# Reading a Designed Antibody Interface on Cold Shock-like Protein CspA

Target, cold shock-like protein CspA: MATNIVGKVKWYNSTKNFGFIEQDNGGKDVFVHKSAIEAAGLHSLKERQEVIFDIEEKQGKAYAINLRVK

Starting antibody, heavy-chain and light-chain variable domains: VH: EVQLVESGGGLVQPGGSLRLSCAASGYTFTSYYINWVRQAPGKGLEWVGWINTDTGSTTYAADFKRRFTFSLDTSKSTAYLQMNSLRAEDTAVYYCAKEASKTSYEEEFLDVWGQGTLVTVSS VL: DIQMTQSPSSLSASVGDRVTITCSASQDIFAFLNWYQQKPGKAPKVLIYFASSLQSGVPSRFSGSGSGTDFTLTISSLQPEDFATYYCQQTNRTPWTFGQGTKVEIK

Predicted structure:
Amino acid sequence: MATNIVGKVKWYNSTKNFGFIEQDNGGKDVFVHKSAIEAAGLHSLKERQEVIFDIEEKQGKAYAINLRVK
Amino acid sequence: EVQLVESGGGLVQPGGSLRLSCAASGYTFTSYYINWVRQAPGKGLEWVGWINTDTGSTTYAADFKRRFTFSLDTSKSTAYLQMNSLRAEDTAVYYCAKEASKTSYEEEFLDVWGQGTLVTVSS
Amino acid sequence: DIQMTQSPSSLSASVGDRVTITCSASQDIFAFLNWYQQKPGKAPKVLIYFASSLQSGVPSRFSGSGSGTDFTLTISSLQPEDFATYYCQQTNRTPWTFGQGTKVEIK
């Protein structure tokens, strides 16, 4: 499991409750769900907002967990 | 022109083995995953799995994990599907297909397909 | 595994008709839903990806909508070349799964 990854929010859709983060290291996009945002004490994410997170890989998809604002 | 060509299909007896090839051209082979999808006669599409052409990492649907193995020869821009312990229900057209994007989940679809190769498992 | 159910399994339509095909997922797949067209003896061809994005070179009479569990493919005015079988596919979780297909036939 990759930890303390730095990235920027590609986009987040608050109606659909998900979005994507681009990793600063040039890796594959990371899926972010409303639940990770709420766990971080946030209501939403803004395009290009810098974040730190860990990556959980599950069934072919990379998920952001332990999200926090940089 | 981006192109994928499957070969190696044919008639095989139950319990037999067969290796399919998927030759790629017109793009950088190692930049995009190759997926295998099969279709039994008159039936729908079934995902077999994929291979990361850069790292060689594989994922299989559960029914195939023990009997099917993906591999690569990057010097030939070719992916392989080794099928072992074949059963009658494995009779299908087997397609290889290229994913459209290396990094974007918004573009996670199969944009180029081969024409397929028929595998018939019959005694 | 995520099951994808298409409706109807087949339909008959005339050139110029508006055709609607639905696809339901057994769990939330967000927007990870593609639509493919397949003609007899040919490989599938992608029409729509990420629920609603139109693939390059695909006519604008094709459109996709939906998110979550319920998705729709619409052909606004059916053309002779559109008689084919249509498949939805989810890519939210492996194994990737397809709907059973919807055959669109000439009336």

The structures described here are computed models, and whether each mutation helps or hurts binding is likewise a computational prediction that no experiment has confirmed.

## Light-chain CDR-L3 beside Q59

What happens when light-chain T94 becomes the longer, still polar T94Q? Residues are numbered sequentially along each chain, and the template is the best design so far, at this point the starting antibody. In CDR-L3, T94 lies against the target's Q59, pairs with it backbone to backbone, and adds a side-chain H-bond to the Q59 backbone. The predicted effect of the mutation is negative, so the template stays as it was. Q94 keeps the backbone pairing and reaches G60 as well, but the side-chain H-bond is gone. Nearby, heavy-chain W50 loses G60, light-chain S67 loses K16, and the T91 backbone H-bond to K61 disappears. The longer side chain probably disturbs its surroundings more than it adds.

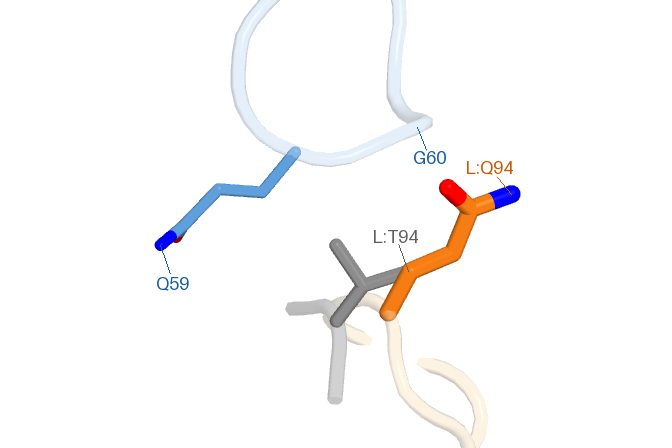
Light-chain T94Q beside target residues Q59 and G60, with the old side chain in gray, the new one in orange and the target in blue. These views use one predicted model apiece and draw its polar contacts as dashes; the text follows the consensus of the predictions, so the two can differ.

Can three contact residues change together? This step combines heavy-chain E108Q with light-chain F30L and R93W. In the template, E108 forms a salt bridge with K61, F30 sits among F18, F31 and H33, and R93 lies on Q59 with an H-bond to it, close to the like charge of K58. The trio is computed to be strongly unfavorable, and the template is kept. The model does not settle on a reliable placement for the new side chains, so there are no new contacts to interpret. Losing the negative charge opposite K61 may contribute, but the three mutations cannot be separated.

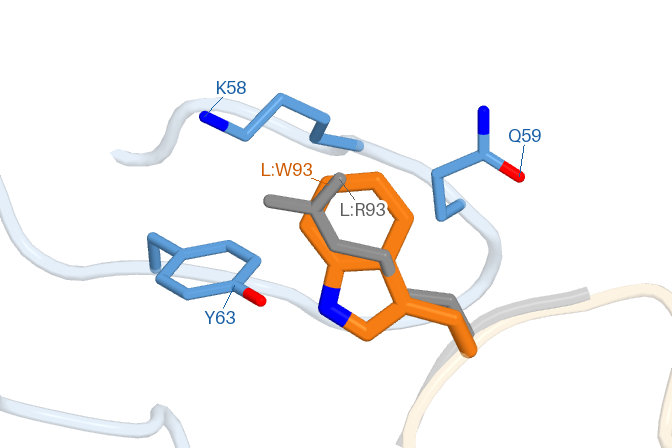
Light-chain R93W near target residues K58, Q59 and Y63.

## Light-chain CDR-L1 and CDR-L2 over the aromatic strands

Does the F30 position need a hydrophobic ring, or will a polar side chain do? Here F30Q is the only mutation. F30, in CDR-L1, nestles against the target's F18, F31 and H33. Predicted affinity decreases sharply, and F30 remains in the template. No dependable pose emerges for Q30, so its contacts are unknown. The likely reason is polarity: an amide is a poor replacement for an aromatic ring facing two phenylalanines.

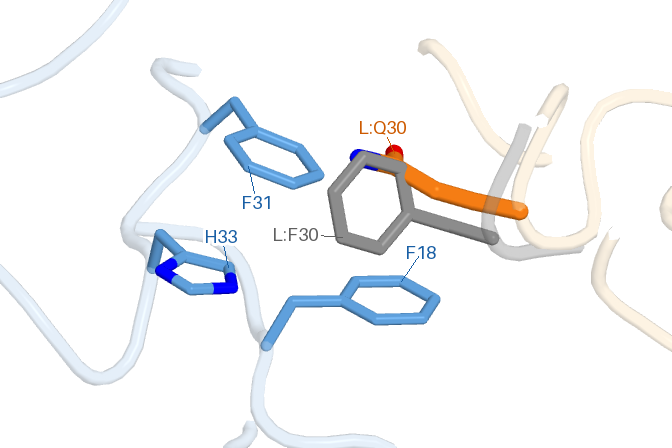
Light-chain F30Q facing target residues F18, F31 and H33.

And what if a charge enters the neighboring loop? Light-chain F50K changes a CDR-L2 residue that covers W11, F18 and F20 on the target. The mutant is predicted to fall far below the template, which does not change. Again the modelled position of the new side chain is too uncertain to read. A positively charged lysine would probably be costly to bury among three aromatic residues, and it gives up the ring that matched them.

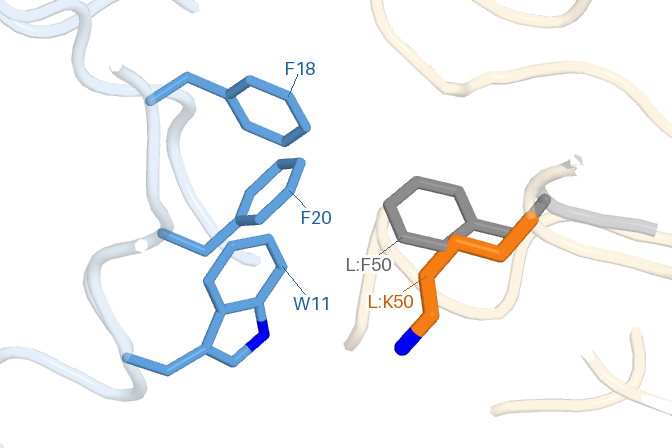
Light-chain F50K facing target residues W11, F18 and F20.

## CDR-L3 again, then the tip of heavy-chain CDR-H3

Can a run of CDR-L3 be rewritten at once? The mutations are light-chain N92H, R93Q and T94S. N92 has only light contact with Q59, K61 and Y63; R93 and T94 both hold Q59 through H-bonds and close packing. The combination is expected to hurt binding badly, and the template keeps all three original residues. The model gives no trustworthy placement for the new residues, so the contacts do not explain the drop, nor do they show which mutation matters most.

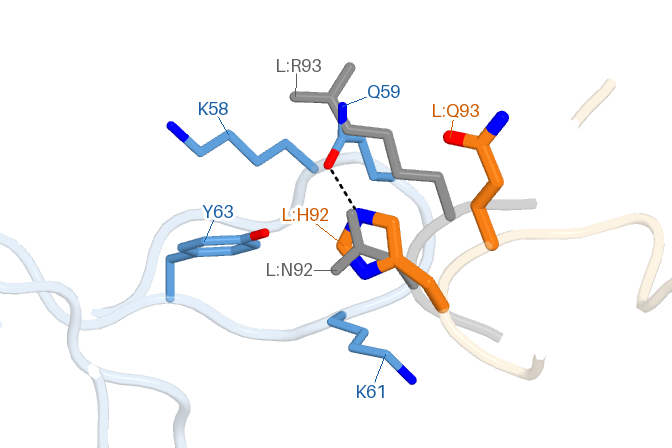
Light-chain N92H and R93Q near target residues K58, Q59, K61 and Y63.

How much of a large CDR-H3 side chain is needed? Heavy-chain Y105A trims a tyrosine that touches F20, K28, D29 and K61 and makes a side-chain H-bond to the backbone of A62. This smaller residue scores above the template in the predictions, so A105 is carried forward. A105 still rests on F20, and its own backbone now forms an H-bond to D29, while light-chain S67 loses its contact with K16. Fewer contacts with a better prediction is not something the contact list explains by itself; perhaps the bulky tyrosine fitted poorly.

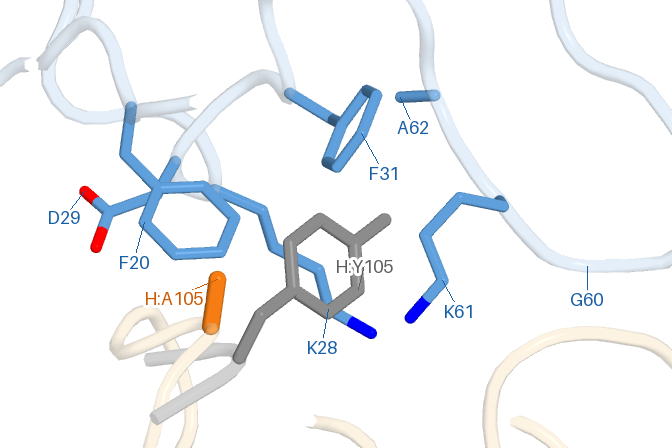
Heavy-chain Y105A near target residues F20, K28, D29, F31, G60, K61 and A62.

## The light-chain loops around F18, F31 and Y63

What does the template do with two new acids and a new aromatic ring? Light-chain F50D, N92F and T94E are introduced together. F50 covers W11, F18 and F20, N92 only grazes Q59, K61 and Y63, and T94 is bonded to Q59. The set is computed to be unfavorable, and none of it is kept. D50 finds no lasting contact, whereas F92 settles against F31, K61 and Y63. E94 retains its backbone bonds to Q59 and touches G60, but loses the side-chain H-bond, and heavy-chain W50 lets go of G60. Losing the aromatic cover at position 50 is a plausible cause, though the grouping leaves this open.

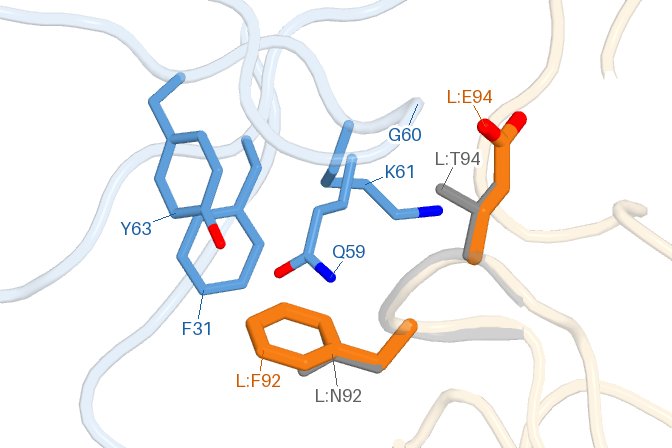
Light-chain N92F and T94E near target residues F31, Q59, G60, K61 and Y63.

Is there room for a slightly larger residue beside F18? The mutation is light-chain A31V, in CDR-L1, where A31 makes only a faint contact with F18. The predicted effect is negative, and A31 stays. V31 does press against F18, yet light-chain F50 gives up its own contact with F18 and heavy-chain E106 its contact with F20. The new contact seems to come at the expense of better-placed neighbors.

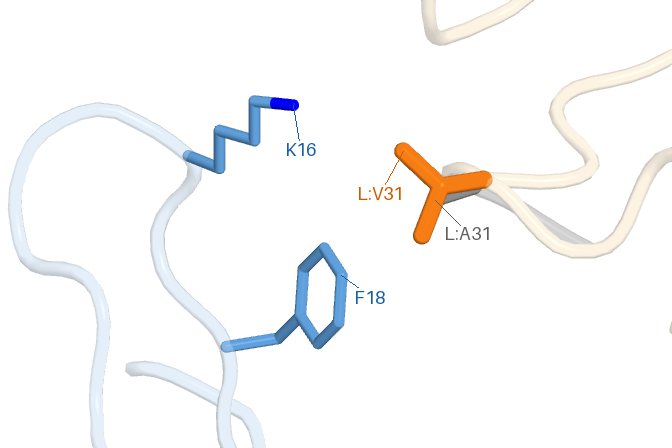
Light-chain A31V near target residues K16 and F18.

What does N92F do when it is the only change? N92 is the polar CDR-L3 residue that lies near Q59, K61 and Y63 without gripping them. Predicted affinity increases by a large margin, and F92 joins A105 in the template. The new ring lies against F31, K61 and Y63. An aromatic side chain probably suits this spot because two of those three neighbors are aromatic too.

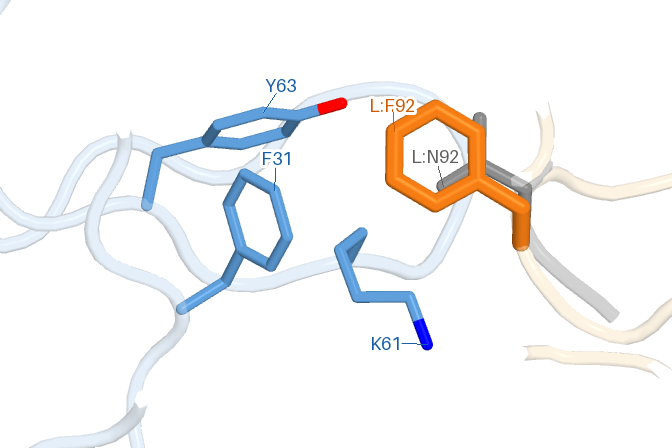
Light-chain N92F against target residues F31, K61 and Y63.

## Heavy-chain CDR-H3 and CDR-H1 near K28 and D29

Would a polar side chain at heavy-chain position 105 make use of the nearby polar groups? The mutation is A105N. A105 rests on F20 and D29, with a backbone H-bond to D29. The change is computed to be strongly unfavorable, so A105 remains. Curiously, N105 gains H-bonds: its side chain reaches D29, the D29 backbone and K61, and the original backbone bond survives. Light-chain R93 also ends up close to the like charge of K58. The contacts therefore do not account for the size of the loss; one possibility is that placing a polar amide against F20 costs more than the new bonds return.

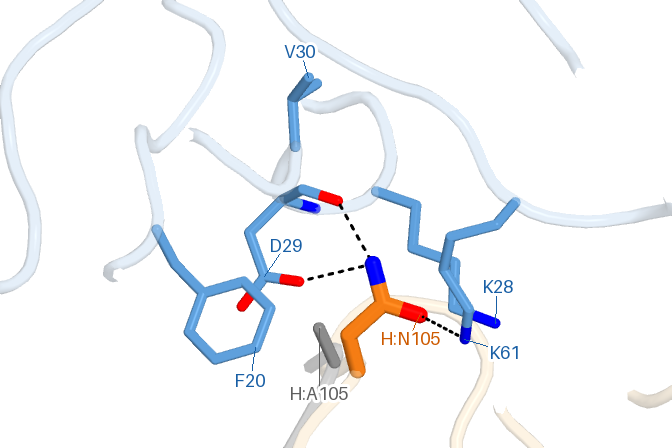
Heavy-chain A105N near target residues F20, K28, D29, V30 and K61.

What about a larger but hydrophobic residue at the same place? Heavy-chain A105L starts from the same alanine, resting on F20 and D29. The prediction is essentially level with the template, which keeps A105. L105 spreads over F20, D29, V30, F31 and K61 and holds the backbone H-bond to D29. Its nonpolar side chain appears to be tolerated, but the wider contact brings no predicted gain.

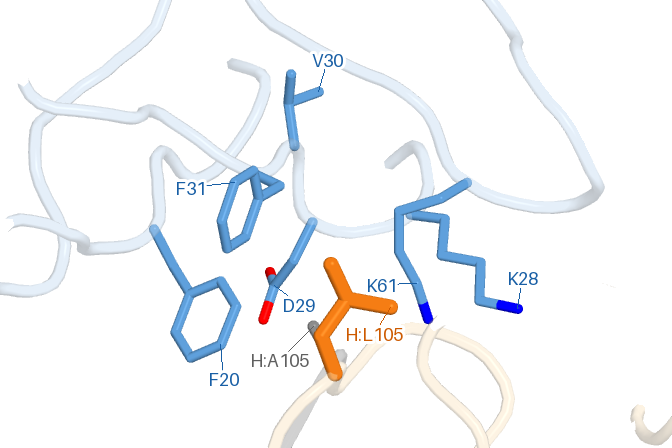
Heavy-chain A105L near target residues F20, K28, D29, V30, F31 and K61.

Can the neighboring serine turn hydrophobic? Heavy-chain S104L alters a residue that just brushes K10 and D29. It is expected to hurt binding severely, and S104 is retained. L104 makes the same faint contacts, and light-chain R93 even gains an H-bond to Y63, so the contacts offer no explanation. A greasy side chain beside two charged residues may simply be a poor match.

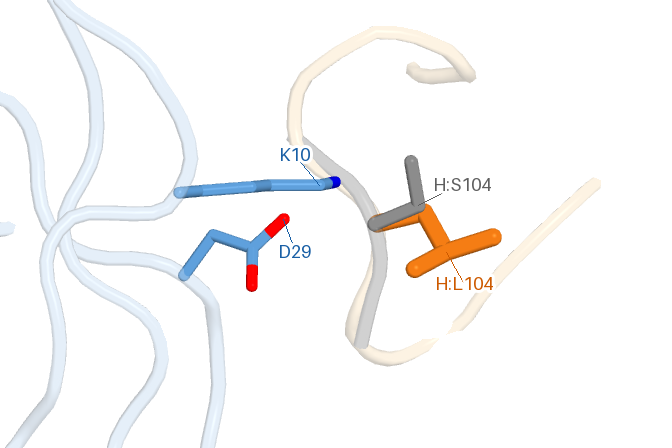
Heavy-chain S104L near target residues K10 and D29.

How does the site respond to two added charges and a wider ring? This step joins heavy-chain T103E and S104K with light-chain F30W. T103 touches K28 and pairs backbone to backbone with D29, S104 brushes K10 and D29, and F30 lies among F18, F31 and H33. The trio scores far below the template in the predictions and is dropped. W30 reproduces the contacts of F30, and light-chain T94 gains a backbone H-bond to Q59. E103 keeps its pairing but loses K28, while K104 still only brushes its neighbors. Like charges, E103 near D29 and K104 near K10, may be part of the problem, but no single mutation can be blamed.

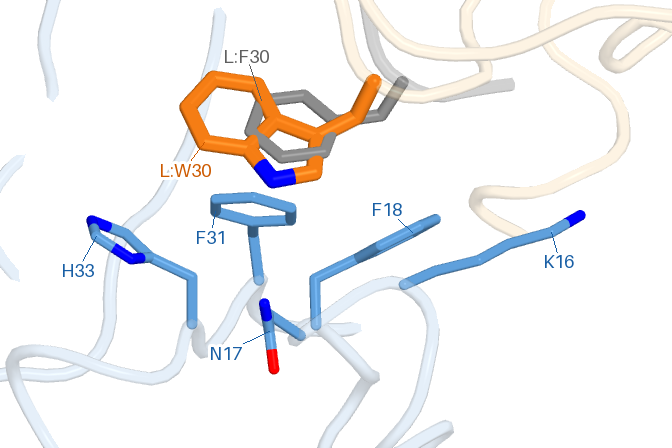
Light-chain F30W near target residues K16, N17, F18, F31 and H33.

Does an acid in CDR-H1 profit from facing a lysine? Heavy-chain Y33D replaces a tyrosine that has slight contact with K28. The predicted effect is neutral, and Y33 stays in the template. D33 touches K28 just as lightly. With so little contact before or after, the opposite charge probably has little to act on.

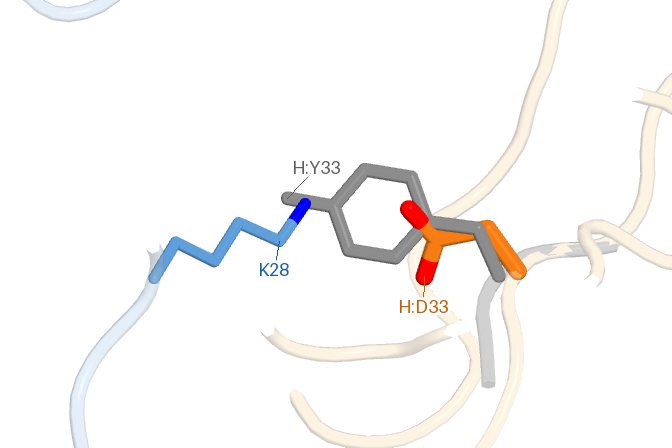
Heavy-chain Y33D near target residue K28.

## Both chains across the site

What if changes are spread over three loops? The mutations are heavy-chain T103N with light-chain A31L and R93L. T103 touches K28 and pairs with the D29 backbone, A31 has faint contact with F18, and R93 lies on Q59 with an H-bond to it. Together they are computed to be favorable, and all three enter the template. N103 keeps the pairing, touches G27 and K28, and adds a side-chain H-bond to the K28 backbone. L31 covers K16 and F18; L93 still lies on Q59 but without the H-bond. T94 gains a backbone H-bond to Q59, and F92 loses Y63. The added contacts of N103 and L31 are a reasonable explanation, though their shares are unknown.

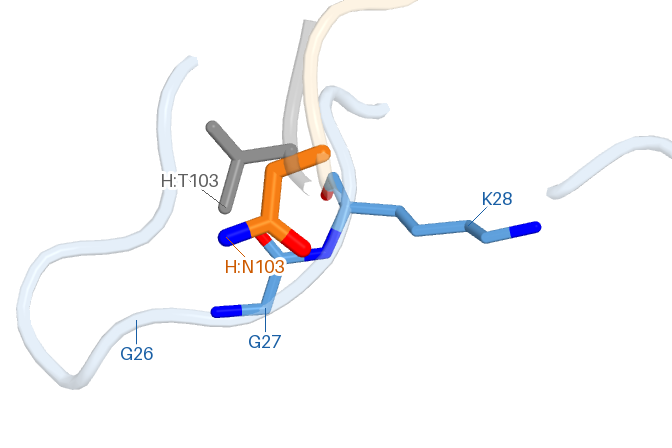
Heavy-chain T103N near target residues G26, G27 and K28.

Could light-chain position 92 be polar in this new setting? F92Q removes a ring that lies on F31 and K61, in a residue whose backbone also forms an H-bond to K61. Predicted affinity decreases greatly, and F92 is kept. Q92 retains only an H-bond to Y63. That single polar contact probably cannot replace the ring's hydrophobic contact with F31.

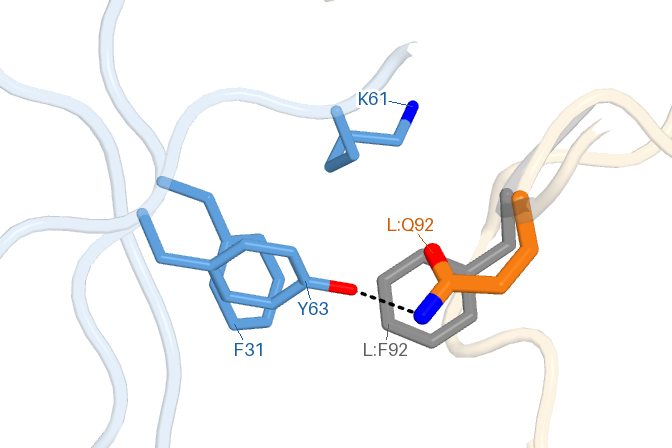
Light-chain F92Q near target residues F31, K61 and Y63.

## The whole interface

The best design overall is the last template, which carries heavy-chain T103N and Y105A with light-chain A31L, N92F and R93L. It is predicted to bind far better than the starting antibody.

Final antibody, heavy-chain and light-chain variable domains: VH: EVQLVESGGGLVQPGGSLRLSCAASGYTFTSYYINWVRQAPGKGLEWVGWINTDTGSTTYAADFKRRFTFSLDTSKSTAYLQMNSLRAEDTAVYYCAKEASKNSAEEEFLDVWGQGTLVTVSS VL: DIQMTQSPSSLSASVGDRVTITCSASQDIFLFLNWYQQKPGKAPKVLIYFASSLQSGVPSRFSGSGSGTDFTLTISSLQPEDFATYYCQQTFLTPWTFGQGTKVEIK

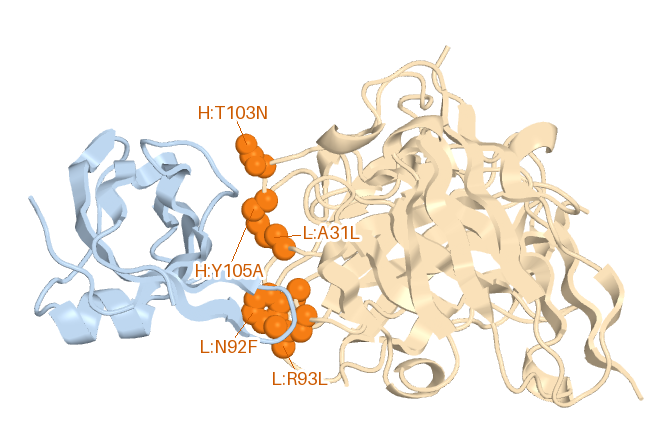
The whole final complex, with the target in pale blue, the antibody in pale orange and the side chains that differ from the start as orange spheres.

## What this target wants from a binder

The predictions favor aromatic side chains from the light chain over the target's exposed aromatic strands. F30, F50 and F92 carry this region: a polar residue at 30 or 92, or a lysine at 50, is computed to be very costly. At position 31, valine alone is unfavorable, while leucine appears only within a favorable group, so its own value is uncertain.

Along Q59, T94 is best left alone, since glutamine there is predicted to hurt and no group that changes it does well. L93 is acceptable in company, but its separate effect is untested.

On the heavy chain, position 105 favors a small alanine over tyrosine; leucine is tolerated and asparagine is not. S104 should not become leucine. N103 belongs to a favorable group and fits the K28 backbone in the model. The acids E106 and E108 form modelled salt bridges with K10 and K61, a sensible match of charges, although E106 is never varied and E108 only alongside other mutations.

What to avoid, then, is polarity or charge facing the aromatic patch, and the assumption that more contacts mean tighter binding: N105 gains H-bonds and is still predicted to be far worse.